# A nanobody against NifW

## The starting design and how it sat

The target was NifW, the nitrogenase-stabilizing/protective protein, from a Verrucomicrobiota bacterium. All structures and binding changes described here were computed, and none was measured.

Target sequence: MISDDQIARLVELYSEFHHALDPFAPRVLEAERQFFELLRTLHVTHAPDVPYDEFRRYAVRKCKLYLSKNP

Starting nanobody (VHH): QVQLVETGGGLVQAGGSLRLSCAASGSTSSIKTAGWFRQAPGKEREFVATIVMITDSTYYADSVKGRFTISRDNGKNMVYLQMHSLKPEDTAIYYCAADKFISGPNLGLYDYWGQGTQVTVSS

Predicted complex (target, then binder):
């Protein structure tokens, strides 16, 4: 399982773009790119035996859940 | 829970037009972003267009700008993709997608997906 610090970093990046009214602004797109880059790294490092799409859905769902409780 | 169903796909000659529809049902009031993605044979699914509900702002992939228009009908929970000047390169399965957050071009951000509708553009 990924650590609390790793989840916190994912949430930090996710929060930079999920509140944006313009999801195509350059700064927002860069945060999104960094989010998925980190997600790929975490997948390879911590759950390589899980298909990436499954890992990604879980991680994104956790971020969305966290932010719905802590806006 | 949200269900999405695409209709309007088919065979069209190059230069032609086609309108895709996406009907949403279920807990649709929470949807903040809807969009269209497509997947050509042997290629990865790619972004086509997105509409943000609260601003009505629309965004397009460079490859479709000026030819495709995304729109919606809030009263009928419908999202549309109007396609003009179609090219053989537009041949793909077109998927409707939606999310409860404002989301950009990355397909990994969208929670809800339709089954897809085939668009085939012949020369």
């Amino acid at each position: 399982m990924i650590s609390d610090d790793q989840i916190a970093r994912l949430v930090e990046l996710y929060s930079e773009f999920h509140h944006a009214l313009d999801p195509f602004a350059p700064r927002v797109l860069e945060a999104e790119r960094q989010f998925f880059e980190l997600l790929r790294t975490l997948h390879v490092t911590h759950a390589p035996d899980v298909p990436y799409d499954e890992f990604r859905r879980y991680a994104v769902r956790k971020c969305k859940l966290y932010l719905s409780k802590n806006p | 829970q949200v269900q999405l169903v695409e209709t309007g796909g088919g065979l069209v000659q190059a230069g032609g037009s086609l309108r895709l529809s996406c009907a949403a049902s279920g807990s649709t009031s929470s949807i903040k972003t809807a969009g269209w993605f497509r997947q050509a044979p042997g290629k990865e699914r790619e972004f086509v267009a997105t509409i943000v509900m609260i601003t009505d702002s629309t965004y397009y992939a460079d490859s479709v700008k000026g030819r495709f228009t995304i729109s919606r009908d809030n009263g009928k929970n419908m999202v549309y993709l109007q396609m003009h000047s179609l090219k053989p390169e537009d041949t793909a399965i077109y998927y409707c997608a939606a999310d409860k957050f404002i989301s950009g071009p990355n397909l990994g951000l969208y929670d809800y997906w339709g089954q897809g509708t085939q668009v085939t553009v012949s020369s």

Residues are numbered sequentially along each chain, without an antibody scheme.

The nanobody sat across a target loop, His18 to Phe24, and the helices beside it. Framework Phe47 and the CDR2 residues Thr50, Val52 and Tyr59 gathered around the loop's Pro23 and Phe24. CDR3 covered the rest, reaching from the loop to the target's Phe17, Glu32, Phe36, Arg56 and Lys64. Every swap below was made in the nanobody, on the best design so far.

## Around the target's Lys64 and loop

The first variant, D99Q, replaced a CDR3 aspartate that formed a salt bridge with the target's Lys64. Think of it as a neutral swap for predicted binding; it was not kept. Gln99 made no lasting contact, and the binder's Leu109 lost its backbone hydrogen bond to Lys64. The bridge seemed dispensable, perhaps because the binder's Asp111 still paired with that lysine.

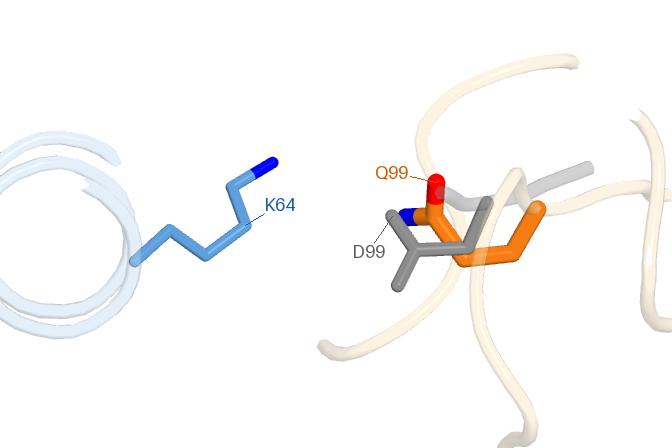
D99Q and the target's Lys64, with the old side chain in gray, the new one in orange and target residues in blue. The close-ups each come from a single predicted structure, whose polar contacts are dashed; the text counts only contacts that most of the models share.

Y59H/I102T/D111Q changed Tyr59, which hydrogen-bonded to the target's Asp22 and lay against Pro23 and Phe24; Ile102, which touched its Leu21 and Pro23; and Asp111, a partner of its Lys64. In this variant, predicted recognition of the target was poorer. It could not be placed reliably. Losing nonpolar surface and a charge pair together may have been too much, though no single swap could be blamed.

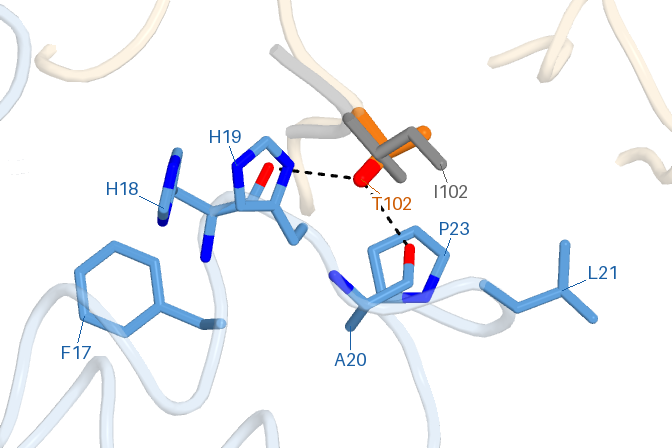
I102T near the target's Phe17, His18, Leu21 and Pro23.

F101Y/I102H/N106G lay wholly within CDR3. Phe101 had rested against the target's His18 and Lys64, Ile102 against Leu21 and Pro23, and Asn106 against Glu32 and Phe36. As a variant of the best design so far, it was predicted to be a much weaker binder. Its position on the target was uncertain. A polar ring at 102 may have suited the nonpolar loop residues badly, or glycine may have loosened CDR3.

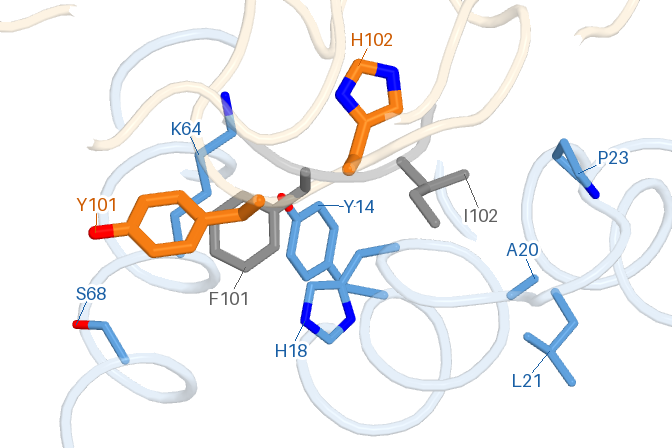
F101Y and I102H near the target's His18, Leu21, Pro23 and Lys64.

Y59S/F101Y/L109I altered Tyr59 and Phe101 at the target's loop, along with Leu109, which nestled against the target's Phe17, Glu32 and Phe36. Set against the best design so far, the predicted advantage went to the existing design. No dependable binding mode emerged. Serine removes a whole ring and isoleucine branches closer to the backbone than leucine, so either could have spoiled the fit. The starting design stayed in place.

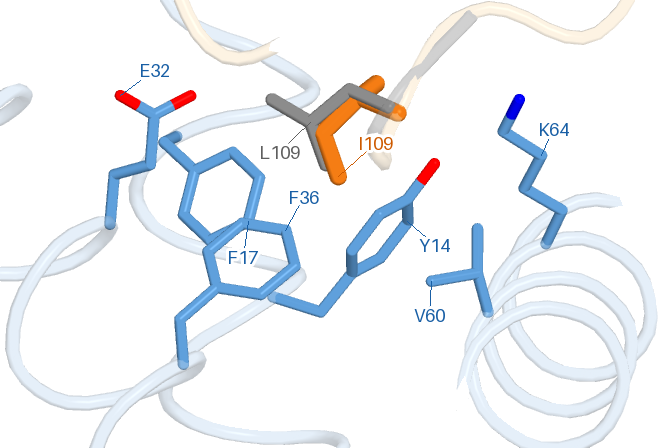
L109I among the target's Phe17, Glu32, Phe36 and Val60.

## CDR2 and the stretch from Tyr14 to Phe24

T50V swapped a CDR2 threonine that touched the target's Phe24. Think of it as a predicted upgrade to binding, and it was carried forward. Val50 touched the same ring. Valine has nearly the shape of threonine, with a methyl in place of the hydroxyl, which probably suited the nonpolar surroundings better.

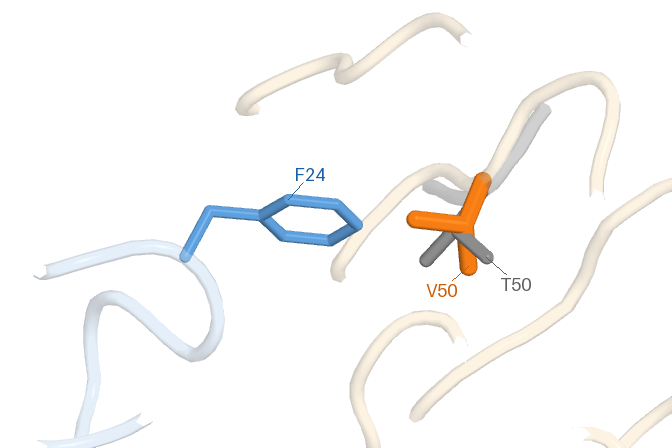
T50V beside the target's Phe24.

S103R replaced a CDR3 serine that only grazed the target's Pro23. Here predicted recognition was far better, and the variant became the best design so far. Arg103 hydrogen-bonded to the target's Tyr14 and His18, polar groups that serine was presumably too short to reach. That apparently outweighed its closeness to the positive Lys64, the loss of that lysine's bonds to the binder's Asp99 and Leu109, and looser contact between the binder's Tyr59 and the target's Asp22.

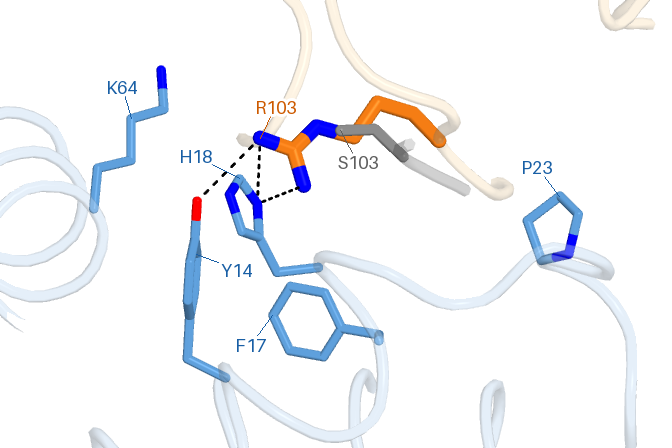
S103R with the target's Tyr14, His18, Pro23 and Lys64.

I54R changed a CDR2 residue with no regular target contact. The variant was predicted to be about as effective a binder as the best design so far, and was left behind. Arg54 found no partner either, so its charge likely had little to act on.

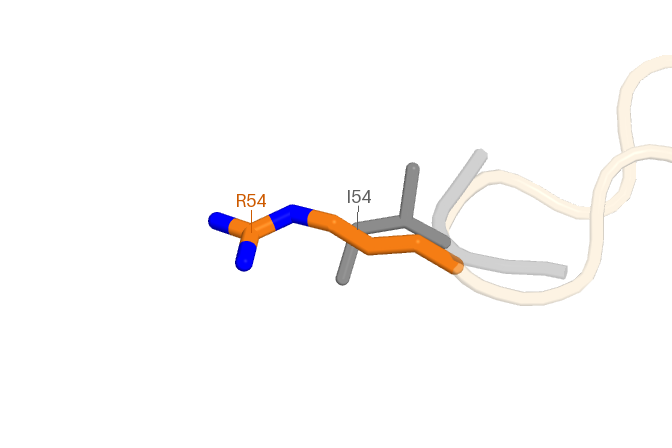
I54R, with no target residue close enough to draw.

## The middle of CDR3, and CDR1

P105K replaced a proline lying against the target's Phe24 and Leu29. The predicted comparison with the best design so far was a tie, and the swap was not kept. Lys105 touched the same residues, probably through the hydrocarbon part of its side chain. The neighbouring Asn106 lost its hold on the target's Glu32, backbone hydrogen bond included, at no evident net cost.

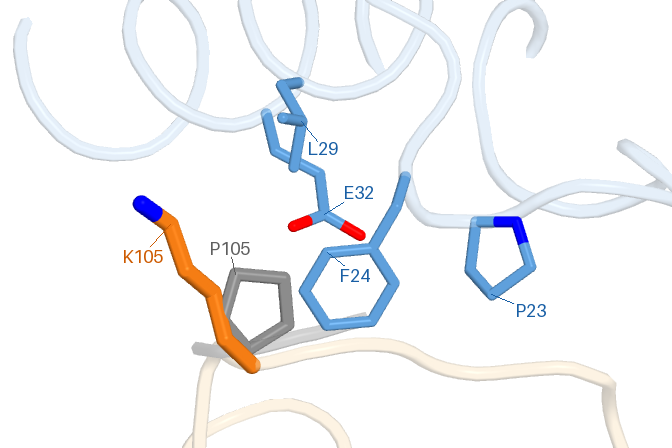
P105K with the target's Pro23, Phe24, Leu29 and Glu32.

G104K/P105Q/G108E changed that proline and the glycines nearby. Gly104 had brushed the target's Pro23, Phe24 and Glu32, while the backbone of Gly108 hydrogen-bonded to its Arg56. Think of this set as a large downgrade to predicted binding. The model gave no trustworthy placement. Glycine fits tight spaces and unusual backbone angles, so long side chains may have distorted CDR3.

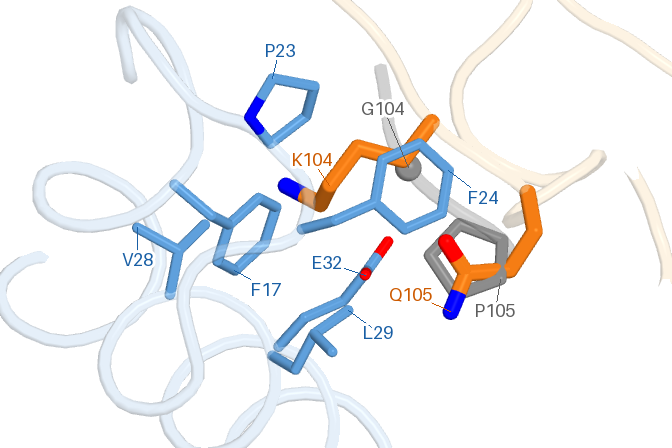
G104K and P105Q near the target's Pro23, Phe24, Leu29 and Glu32.

R103L replaced the arginine bonded to the target's Tyr14 and His18. Predicted recognition in this variant was far poorer. Leu103 only skimmed the target's Tyr14 and Pro23. The binder's Asp99 regained its salt bridge, and its Tyr59 and Leu109 picked up contacts, without making up the difference. With both serine and leucine well behind arginine, the position seemed to reward long-reaching hydrogen-bond donors more than bulk alone.

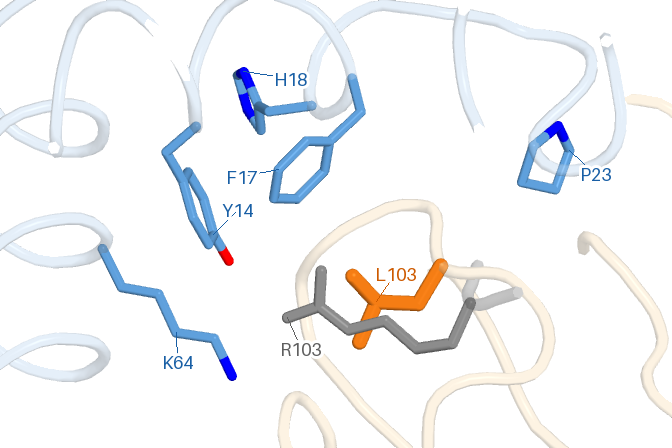
R103L with the target's Tyr14, His18, Pro23 and Lys64.

G108I added a side chain where the backbone had bonded to the target's Arg56. It was predicted to be a weaker binder than the best design so far. Ile108 leaned on the target's Phe36 and Arg56, but the hydrogen bond was gone. The binder's Asn106 also left Phe36 and traded its backbone bond to Glu32 for a different hydrogen bond. The added bulk probably nudged CDR3 out of its seat.

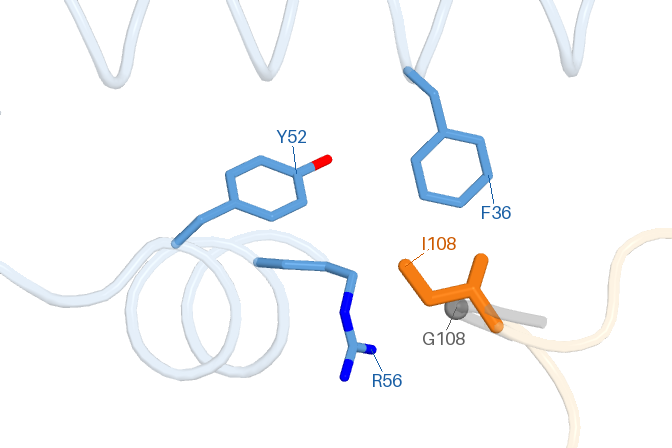
G108I with the target's Phe36, Tyr52 and Arg56.

I31L changed a CDR1 residue that stood clear of the target. Against the best design so far, predicted binding came out even. Leu31 stayed clear too, as expected for a conservative swap outside the interface, and Ile31 was retained.

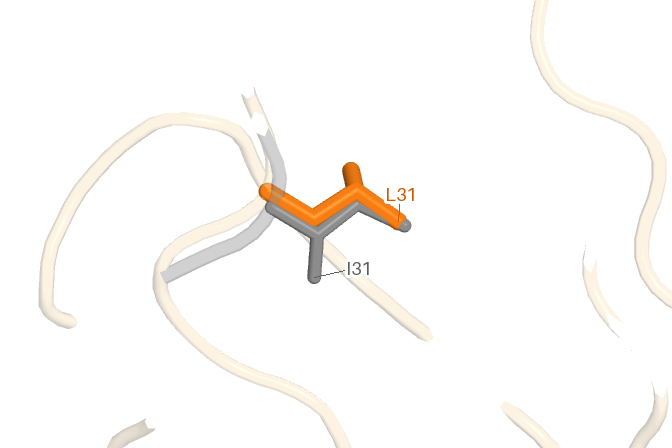
I31L, with no target residue near enough to show.

N106Y replaced the asparagine that touched the target's Glu32 and Phe36 and bonded to Glu32 through its backbone. Think of it as a predicted downgrade. Tyr106 kept both neighbours and reached the target's Arg33, but lacked the hydrogen bond. P105K had lost that bond harmlessly, so the contacts did not fully explain the result; the rigid ring may have fitted awkwardly.

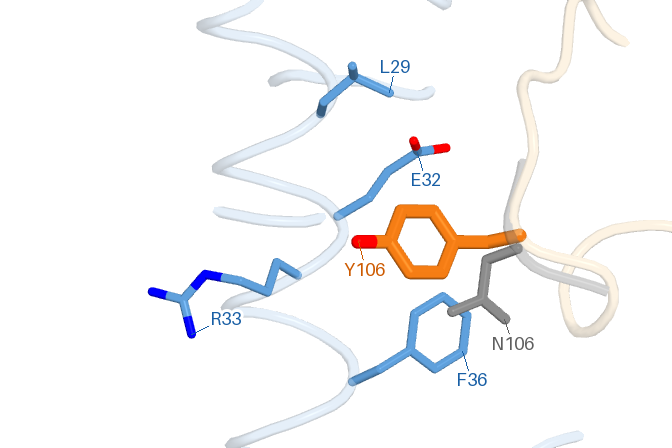
N106Y with the target's Leu29, Glu32, Arg33 and Phe36.

T33S/P105K/N106R combined a swap at CDR1's Thr33, which had no steady contact, with swaps at Pro105, by the target's Phe24 and Leu29, and Asn106, by its Glu32 and Phe36. Predicted recognition was better, and all three were carried forward. Ser33 stayed off the target, while Lys105 and Arg106 kept their predecessors' neighbours. The binder's Phe101 exchanged the target's Lys64 for His19, and its Val50 eased away from Phe24. Positive charge near Glu32 may have helped, though no salt bridge appeared. P105K alone had been neutral and the others were never tried singly, so the credit belonged to the set.

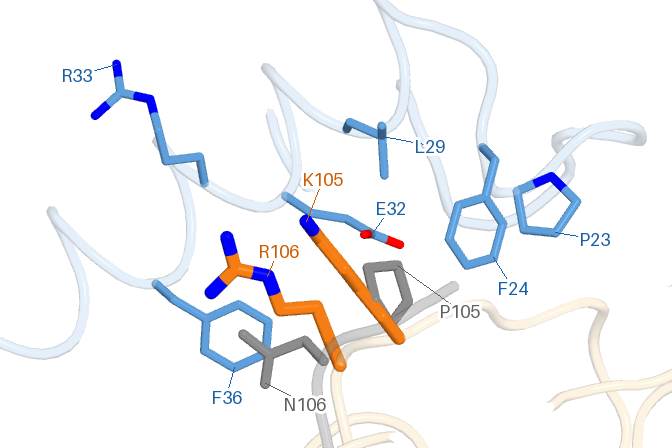
N106R and P105K with the target's Phe24, Leu29, Glu32 and Phe36.

## The target's aromatic side chains

V50R/Y59W/G104P changed Val50, now only lightly touching the target's Phe24; Tyr59, still bonded to its Asp22; and Gly104, at the fringe of its Pro23 and Phe24. As a variant of the best design so far, it was predicted to bind much more weakly. No reliable complex was found. A buried charge, a larger ring and a stiffened backbone were all plausible causes.

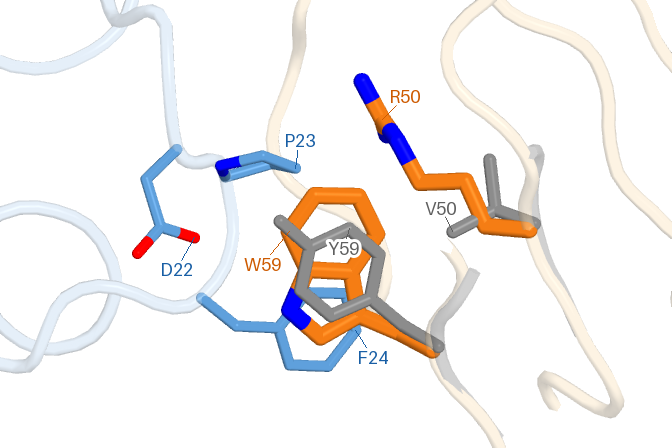
Y59W and V50R, laid onto the earlier design's pose, with the target's Asp22, Pro23 and Phe24.

L109F enlarged the leucine seated against the target's Phe17, Glu32 and Phe36. In predicted binding, the best design so far held a large advantage. The variant could not be positioned with confidence. Since phenylalanine is also nonpolar, size or shape was the likely problem in what seemed a snug pocket.

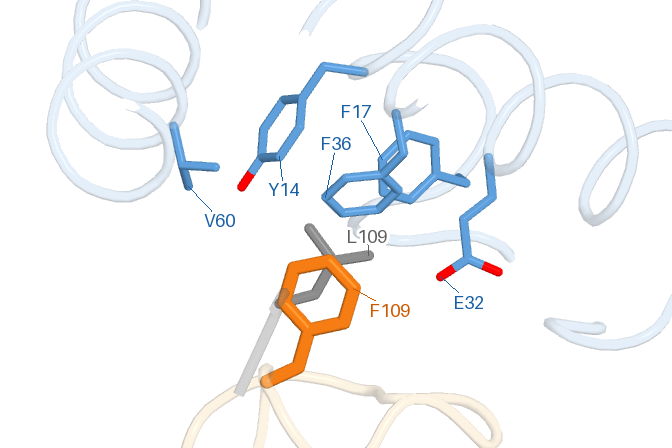
L109F among the target's Phe17, Glu32, Phe36 and Val60.

F101Q replaced the ring lying against the target's His18 and His19. Think of it as neutral for predicted binding; Phe101 stayed. Gln101 kept contact with His18 but not His19, which suggested that this position did not need an aromatic side chain.

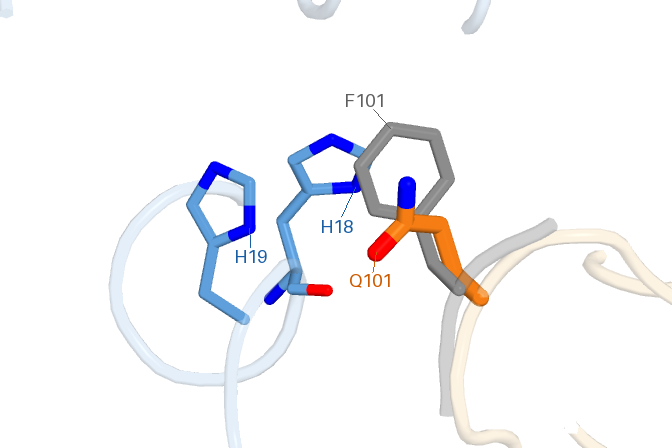
F101Q with the target's His18 and His19.

V50T restored the original threonine where valine just brushed the target's Phe24. Predicted recognition was far poorer, and the variant had no convincing placement. The direction agreed with T50V, but so light a contact did not explain the size of the drop, especially as the starting design had bound in the model with threonine. Valine may also have supported the nanobody's own structure.

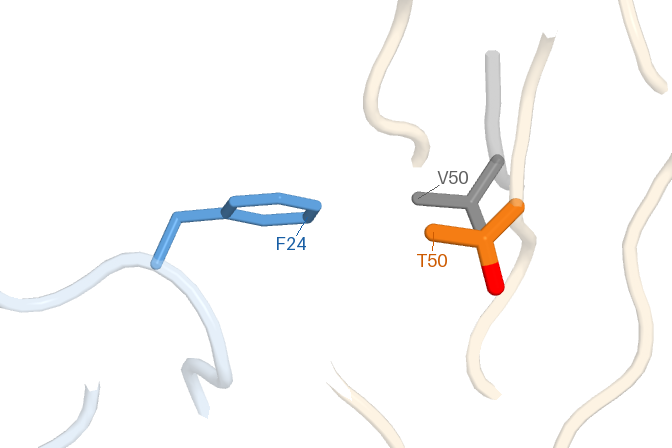
V50T beside the target's Phe24.

F101W/G108P/L109H changed Phe101 at the target's His18 and His19, Gly108 at its Arg56, and Leu109 at its Phe17, Glu32 and Phe36. It was predicted to be a far weaker binder than the best design so far, and how it would sit remained unclear. Proline restricts the backbone and histidine brings polarity to a largely nonpolar pocket. Both positions had been sensitive to single swaps, but the effects here could not be separated.

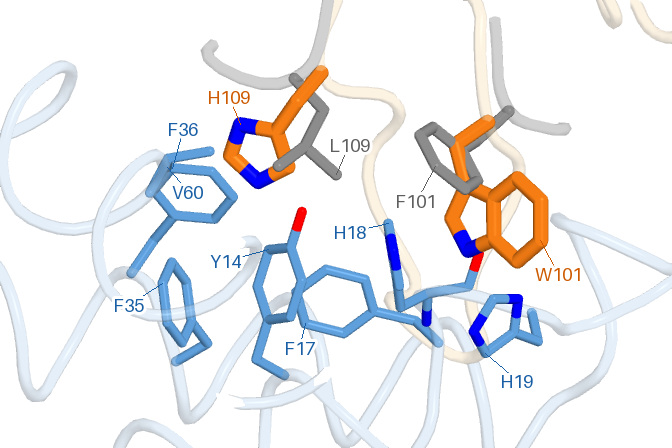
L109H and F101W, laid onto the earlier design's pose, with the target's Phe17, His18, His19 and Phe36.

## The whole interface

The best design overall carried T33S/T50V/S103R/P105K/N106R. It was predicted to bind far better than the starting design, with a confidently modelled interface.

Final sequence: QVQLVETGGGLVQAGGSLRLSCAASGSTSSIKSAGWFRQAPGKEREFVAVIVMITDSTYYADSVKGRFTISRDNGKNMVYLQMHSLKPEDTAIYYCAADKFIRGKRLGLYDYWGQGTQVTVSS

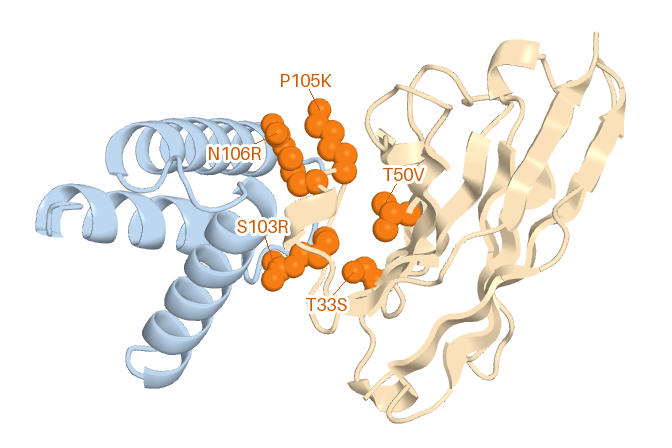
The final complex, with the target in pale blue, the binder in pale orange and side chains that differ from the start as orange spheres.

The predictions favored a binder that combined close nonpolar fit with well-placed hydrogen bonds. The clearest preferences were for arginine at binder position 103, reaching the target's Tyr14 and His18; valine over threonine at 50, near its Phe24; leucine at 109, against its Phe17 and Phe36; and glycine at 108, with the backbone bonded to its Arg56. Lys105 and Arg106, along the target's Leu29, Glu32 and Phe36, were favored as a set with Ser33.

The binder's Phe47, Val52, Tyr59 and Ile102 covered the target's loop, and its Asp111 paired with Lys64. None was changed alone, so keeping them was the cautious choice. Binder positions 31, 54, 99 and 101 tolerated the single swaps tried, without predicted gain.

The predictions argued against a small or purely nonpolar residue at 103, a hydroxyl at 50, bulk at 108, and large rings at 106 or 109. Touching more of the target did not by itself improve predicted binding.